A histidine, the only aromatic residue of the site, sat on a helix among leucine, isoleucine and methionine side chains, with charged residues nearby. This surface belonged to the target, a DUF5667 domain-containing protein from Katanobacteria.

Target sequence: MLTWDEGSELIPYSTFKDSLRKSMELDENEQPSAIAEAYVKFTRDLREQIPEDNPKRAKAELDEREAQALADYLESRRKPPSKLDDKTLTALSNSLTTISAFLETVDGKMPKTLSILHLDVNMQIMKNEEADY

Starting minibinder: ERKKREKKRRRKRELLKLLRRLKEILEDNEEDDDELREIYEEFKELLKLAKDDNDDDDDFIIDIFLSFFRFFRLFFRPFLR

Predicted complex (target, then binder):
Amino acid sequence: MLTWDEGSELIPYSTFKDSLRKSMELDENEQPSAIAEAYVKFTRDLREQIPEDNPKRAKAELDEREAQALADYLESRRKPPSKLDDKTLTALSNSLTTISAFLETVDGKMPKTLSILHLDVNMQIMKNEEADY
Amino acid sequence: ERKKREKKRRRKRELLKLLRRLKEILEDNEEDDDELREIYEEFKELLKLAKDDNDDDDDFIIDIFLSFFRFFRLFFRPFLR
């Protein structure tokens, strides 16, 4: 799921990992915003390295939009996941899944509020998809 | 086809139960190793059933499991990093 081409994108990856390590040194209440901002910067850095005509560009642009959606959500009134549209739910789920994978690589711990959000978002996605089975 | 759809629905329902149990553990700040082991074993069973049916759901189950890997680390030592 989190595969990357180590030969072409190493700097943004190491920068994001360092940002996550620094975020773990903050008070737990400050960590969600710091992590989300670091992830927005990471996805932006990756997108900026990809020429507009490269087939990987569309996914990089999507990843950046999804990262921004998480950051925006955390700065908002944080509607419960049952009131979020499917696009927003997917964006939050994808962003948190990716962040969780990177936190594992640096022996970091996802803040409790983000872990709960991730569970709630995934459960809501599953509930919304029940009619599709 | 009907049996396959019913199996997918059952797996989804069981996965929802596991996520609710994990959420309760997080909200109560109680990481009980026995309960976490039960959740881990049930995740493994759900993944096995999804793979046996060649179901696209196995990627979603894997993603959820990895997202919460820190809760299962002690039971999953060969993959610990």
């Amino acid at each position: 799921m989190l595969t990357w081409d180590e030969g072409s994108e190493l700097i943004p990856y190491s920068t994001f990992k360092d940002s996550l390590r620094k975020s773990m040194e903050l008070d737990e209440n400050e960590q969600p915003s710091a992590i989300a901002e670091a992830y927005v910067k990471f996805t932006r850095d990756l997108r900026e390295q990809i020429p507009e005509d490269n087939p990987k560009r569309a996914k990089a642009e999507l990843d950046e939009r999804e990262a921004q959606a998480l950051a925006d959500y955390l700065e908002s009134r944080r509607k419960p996941p049952s009131k979020l549209d499917d696009k927003t739910l997917t964006a939050l789920s994808n962003s948190l899944t990716t962040i969780s994978a990177f936190l594992e690589t640096v022996d970091g711990k996802m803040p409790k509020t983000l872990s709960i959000l991730h569970l709630d978002v995934n459960m809501q996605i599953m509930k919304n998809e029940e009619a599709d089975y | 086809e009907r049996k396959k759809r019913e199996k997918k629905r059952r797996r989804k329902r069981e996965l929802l139960k596991l996520l609710r149990r994990l959420k309760e553990i997080l909200e109560d700040n109680e990481e009980d190793d026995d309960e976490l082991r039960e959740i881990y074993e049930e995740f493994k069973e759900l993944l096995k059933l999804a793979k046996d049916d060649n179901d696209d759901d196995d990627d979603f189950i894997i993603d959820i499991f990895l997202s919460f890997f820190r809760f299962f680390r002690l039971f999953f030592r060969p993959f610990l990093r």

All structures and binding outcomes here were predicted by computer, and none was measured. The binder had 81 residues and faced the target with its first and third helices. Every mutation was in the binder, and every residue numbered above 81 belonged to the target. Each candidate was compared with the parent sequence, the best design up to that point.

The first candidate, with tryptophan in place of Leu16 and glutamine in place of Leu26, was computed to be strongly unfavorable. No reliable bound arrangement emerged. Leu16 had rested against the target's Met123, Met126 and Lys127, and Leu26 against Ser115 and Ile116. Either the added bulk or the added polarity could have disrupted this packing.

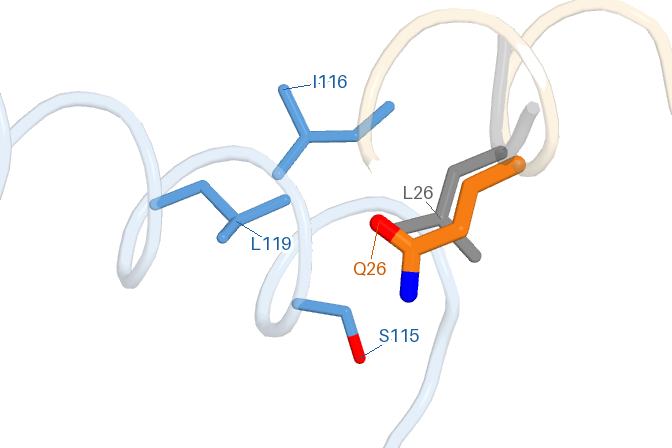
Glutamine in place of Leu26, overlaid on the parent's pose near Ser115, Ile116 and Leu119, with the old side chain gray, the new one orange and target residues blue. Dashes in these pictures mark polar contacts in a single prediction; the text counts only contacts that most of the models share.

Glutamate in place of Leu22 was computed to be unfavorable. It still touched the target's Leu119, but a carboxylate probably made a poor partner for that hydrocarbon side chain. Contacts also changed on the third helix, where Phe68 left the target's histidine, His118.

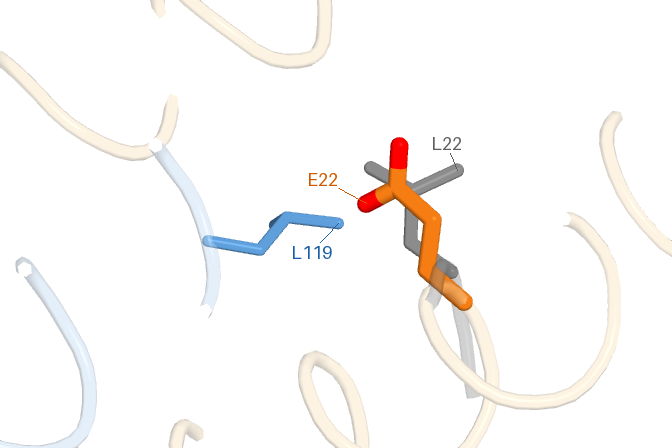
Glutamate in place of Leu22, beside the target's Leu119.

With arginine in place of Ser67, predicted binding stayed about the same. This third-helix position traded a backbone hydrogen bond with Ser100 for hydrogen bonds to Ser93, Asn94 and Thr97. The binder shifted, however, and Leu26 lost its backbone hydrogen bond with Lys112, so gains and losses may have cancelled.

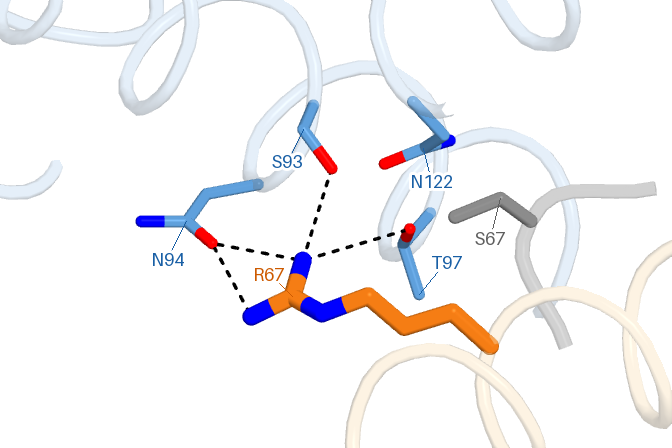
Arginine in place of Ser67 near the target's Ser93, Asn94 and Thr97, with the parent overlaid on the new pose.

Methionine in place of Lys23 was computed to be highly unfavorable, and the binder could not be placed with confidence. The lysine had formed a salt bridge from the first helix to the target's Asp120. Methionine offered similar length without the charge, suggesting that the ion pair mattered.

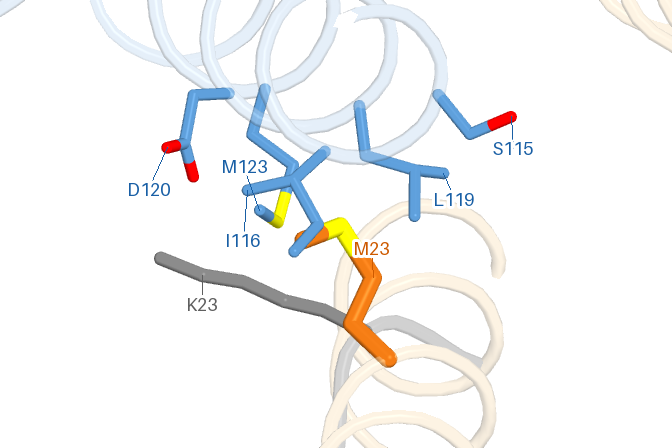
Methionine in place of Lys23, overlaid on the parent's pose near the target's Ile116, Asp120 and Met123.

A candidate carrying leucine in place of Asn29 and valine in place of Phe69 was computed to be very unfavorable. It yielded no dependable complex. Leucine could not reproduce the side-chain hydrogen bonding of Asn29, which had reached Lys112 from a loop, and valine may have been too short to lie against Glu104 as Phe69 had. Their effects could not be separated.

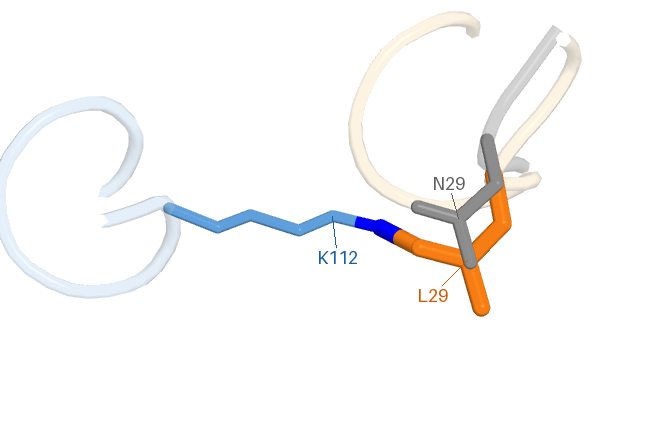
Leucine in place of Asn29, beside the target's Lys112.

Tyrosine in place of Asp63 was computed to be neutral. The aspartate had no lasting partner, whereas tyrosine reached from the third helix to lean on Thr97 and hydrogen-bond with it and Ser93. Ser67 meanwhile lost its bond with Ser100, perhaps offsetting the gain.

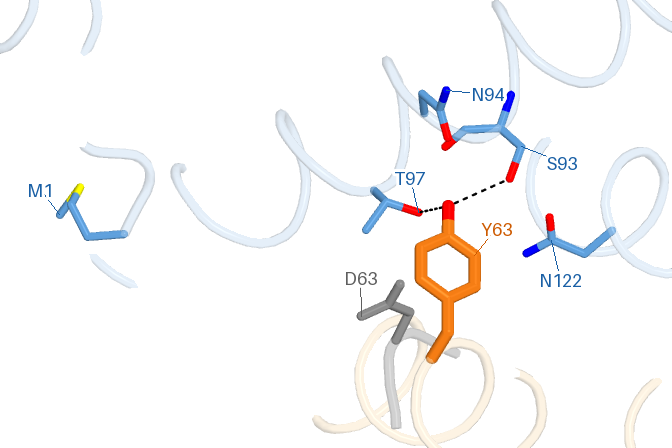
Tyrosine in place of Asp63, near the target's Ser93, Asn94 and Thr97.

Together, lysine in place of Arg5 and alanine in place of Leu22 were computed to be unfavorable. Position 5, early in the first helix, only grazed Tyr133 with either residue. Alanine scarcely reached Leu119, making lost hydrophobic packing the likelier cause, although neither mutation was tested alone.

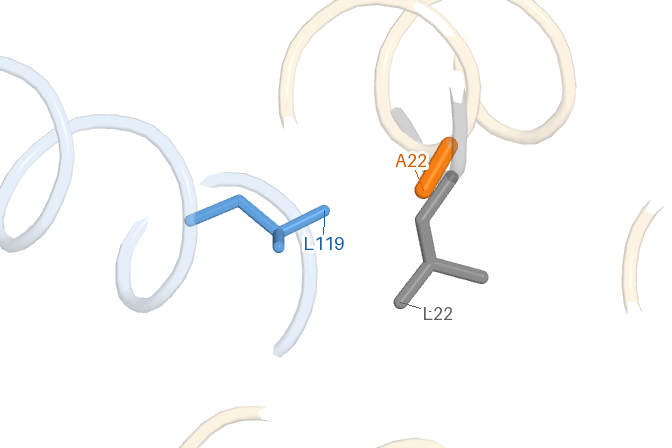
Alanine in place of Leu22, beside the target's Leu119.

Reversing a first-helix charge, with glutamate in place of Lys12, was computed to be unfavorable. The salt bridge to the target's Glu129 disappeared, and the new carboxylate lay near Glu130. Attraction had presumably given way to repulsion at this acidic end of the site.

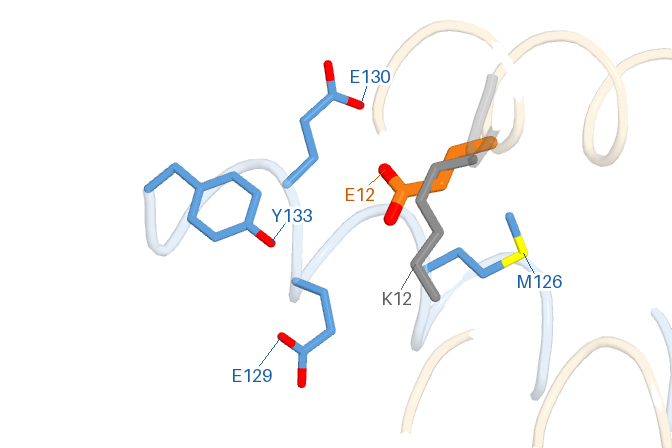
Glutamate in place of Lys12, near the target's Glu129 and Glu130.

Lysine in place of Asp59 was computed to be favorable, and this candidate became the parent sequence. Neither residue made a persistent contact with the target, so the contacts did not explain the gain. One possibility was that the mutation eased the crowding of negative charge around the start of the third helix.

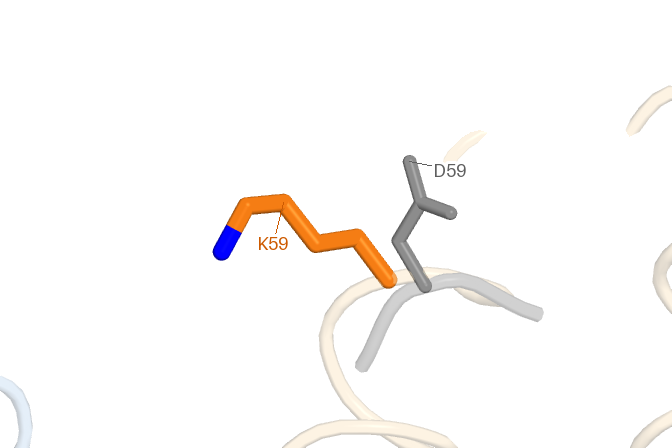
Lysine in place of Asp59, with no target residue close enough to show.

On the new parent sequence, glutamate in place of Leu22 was computed to be strongly unfavorable. It again met Leu119, while Leu16 lost contact with Lys127, Leu26 with Ser115, and Phe68 with His118. A charge against this nonpolar spot appeared to loosen the packing of both helices.

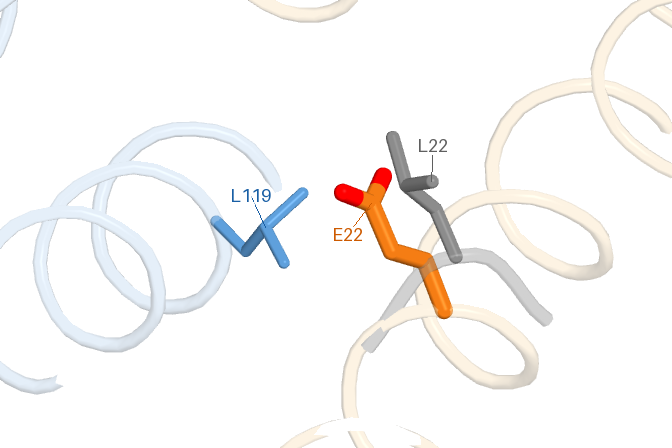
Glutamate in place of Leu22, next to the target's Leu119.

Isoleucine in place of Leu26 was computed to be favorable and was carried forward. It kept the packing against Ile116 but gave up Ser115 and the backbone hydrogen bond with Lys112. Asn29 and Ser67 also lost hydrogen bonds. The branched side chain may have fitted Ile116 better, but the contacts alone did not account for the improvement.

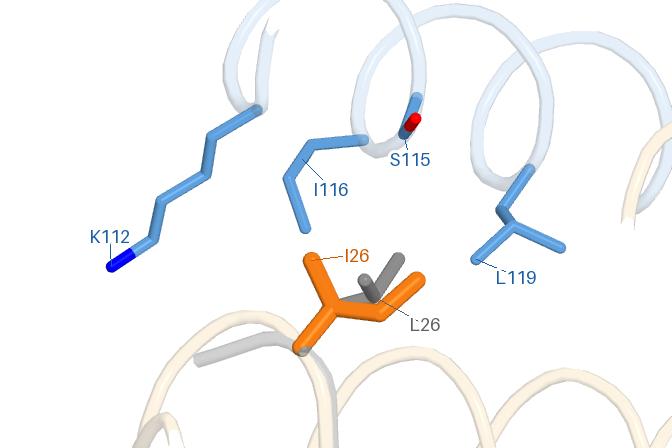
Isoleucine in place of Leu26, among the target's Lys112, Ser115, Ile116 and Leu119.

The pairing of lysine in place of Arg9 with threonine in place of Ser67 was computed to be markedly unfavorable. On the first helix, Arg9 had formed a salt bridge with Glu130 and lain against Tyr133, whereas lysine merely brushed Glu130. Threonine engaged Ser100 and His118 more closely than serine had, but Phe68 lost its contact with His118. Either mutation could have been responsible.

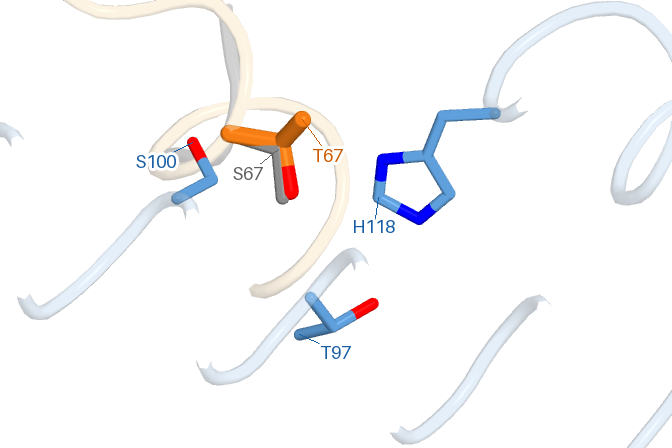
Threonine in place of Ser67, near the target's Thr97, Ser100 and His118.

When threonine in place of Ser67 was combined with methionine in place of Phe68, the result was computed to be strongly unfavorable. Phe68 had covered Ser115, His118 and Leu119, but neither new residue held a steady contact. The binder shifted, drawing Leu19 off Leu119 and Phe60 off Asn122 and Met126. Loss of the aromatic ring was a plausible cause, though threonine was common to this candidate and the previous one.

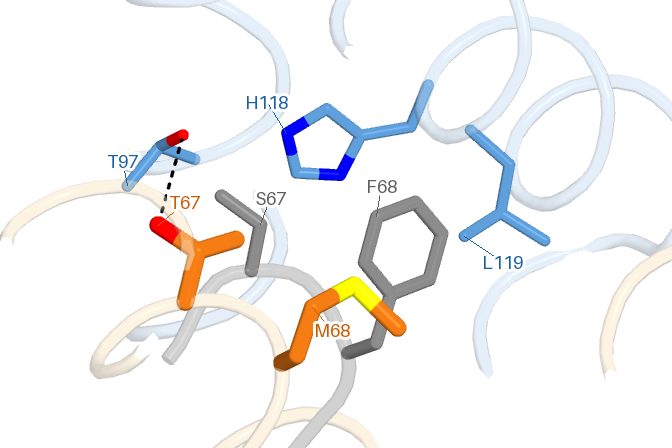
Methionine in place of Phe68 and threonine in place of Ser67 near the target's Thr97, His118 and Leu119, with the parent overlaid on the new pose.

Phenylalanine in place of Lys12 was computed to be highly unfavorable. The ring lay against Glu129 and Glu130 but could not replace the salt bridge, and the binder moved, with Phe60 leaving Asn122 and Met126. Like the glutamate result, this pointed to a need for positive charge at position 12.

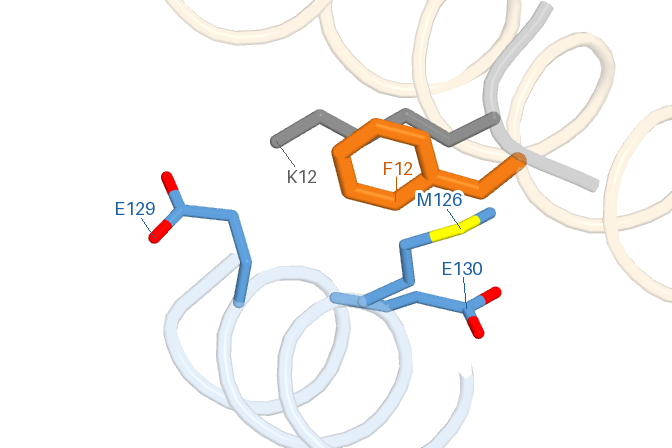
Phenylalanine in place of Lys12, near the target's Met126, Glu129 and Glu130.

For phenylalanine in place of Leu15, the computed effect was large and unfavorable. Both side chains reached from the first helix to the target's Met126, and no contact change explained the result. The rigid ring may have been too bulky for the space.

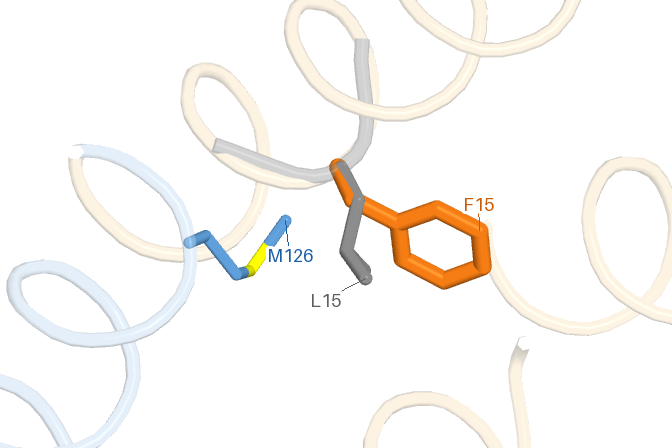
Phenylalanine in place of Leu15, beside the target's Met126.

Isoleucine in place of Leu16 and methionine in place of Leu19 were jointly computed to be favorable, and both entered the parent sequence. Ile16 held Met123 and Met126 and regained Lys127, while Met19 held Leu119 and Met123 and added Asn122. Earlier in the same helix, Lys12 and Arg13 settled against the target's glutamates. The pair seemed to improve the fit while staying hydrophobic, but neither could be credited alone.

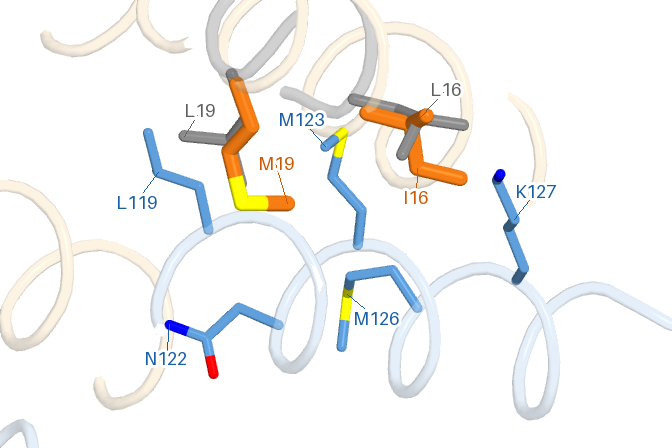
Isoleucine in place of Leu16 and methionine in place of Leu19, facing the target's Leu119, Asn122, Met123, Met126 and Lys127.

Arginine in place of Met19 was computed to be very unfavorable, leaving no trustworthy model of the complex. Methionine had nestled against Leu119, Asn122 and Met123, a largely nonpolar patch where burying a charge was probably costly.

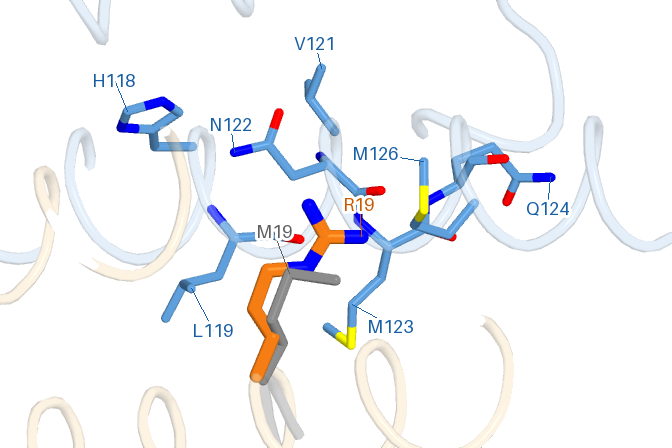
Arginine in place of Met19, overlaid on the parent's pose near the target's Leu119, Asn122 and Met123.

Two loop mutations, tyrosine in place of Phe76 and histidine in place of Arg77, were together computed to be unfavorable. Neither position touched the target consistently, before or after. Elsewhere Lys12 lost its packing against Glu130 while Ile64 and Ser67 gained contacts, which offered no clear explanation.

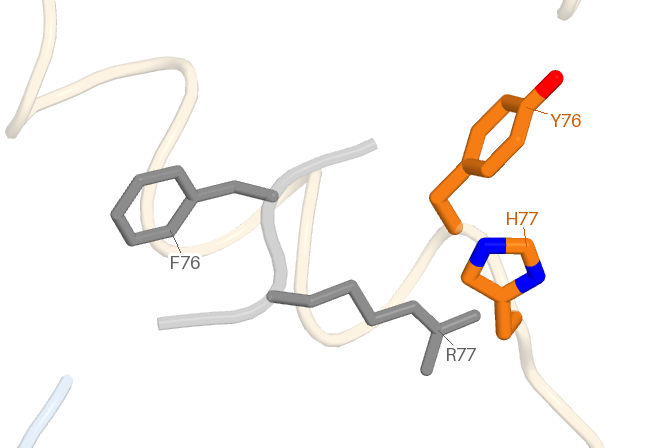
Tyrosine in place of Phe76 and histidine in place of Arg77, with the parent overlaid on the new pose and no target residue close enough to show.

Glutamine in place of Arg73 left predicted binding essentially unchanged and was not kept. The salt bridge from the third helix to Glu104 vanished, while Ser67 recovered its backbone hydrogen bond with Ser100. Either that bridge contributed little or the recovered bond compensated.

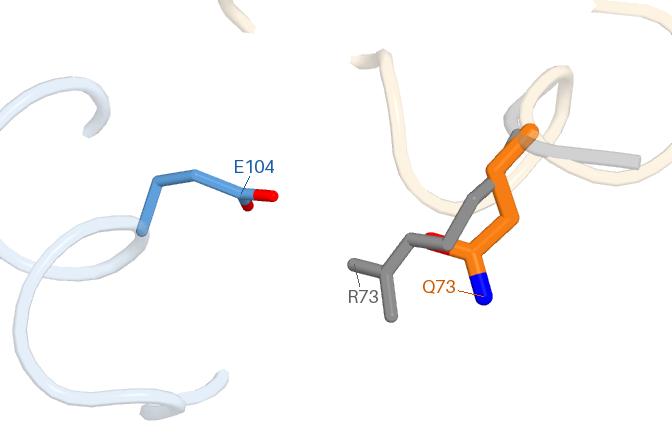
Glutamine in place of Arg73, near the target's Glu104.

The best design carried isoleucine in place of Leu16, methionine in place of Leu19, isoleucine in place of Leu26 and lysine in place of Asp59. It was computed to be far more favorable than the start, with a confidently predicted interface.

Final sequence: ERKKREKKRRRKRELIKLMRRLKEIIEDNEEDDDELREIYEEFKELLKLAKDDNDDDDKFIIDIFLSFFRFFRLFFRPFLR

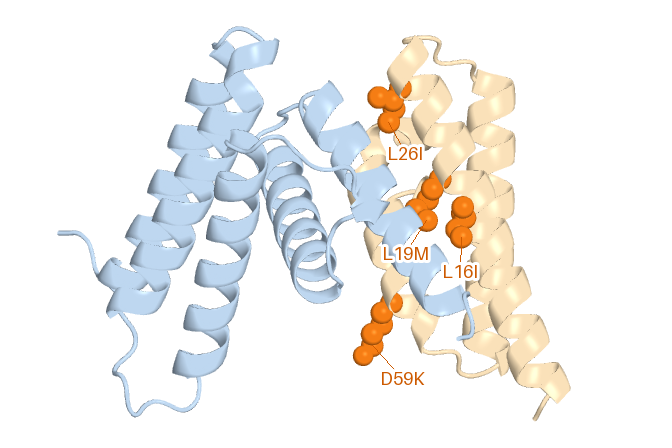
The final complex, with the target pale blue, the binder pale orange and the side chains that differ from the start as orange spheres.

Overall, the predictions favored a hydrophobic stripe on the binder's first helix, made of Leu15, Ile16, Met19, Leu22 and Ile26, laid along the target's Ile116, Leu119, Met123 and Met126. Medium-sized, nonaromatic side chains suited it, while a ring at 15 or a charge at 19 or 22 did not. Beside this stripe they favored positive charges, with Lys12 facing Glu129 and Lys23 facing Asp120.

On the third helix, the favored design kept Phe68 against His118 and Leu119, and Phe60 against Asn122 and Met126, though neither ring was tested alone. Lysine was preferred to aspartate at 59, whereas extra hydrogen bonds from 63 or 67 brought no predicted gain. Above all, the predictions favored refining the shape of the hydrophobic stripe while avoiding charges within it and preserving the two lysine salt bridges at its edge.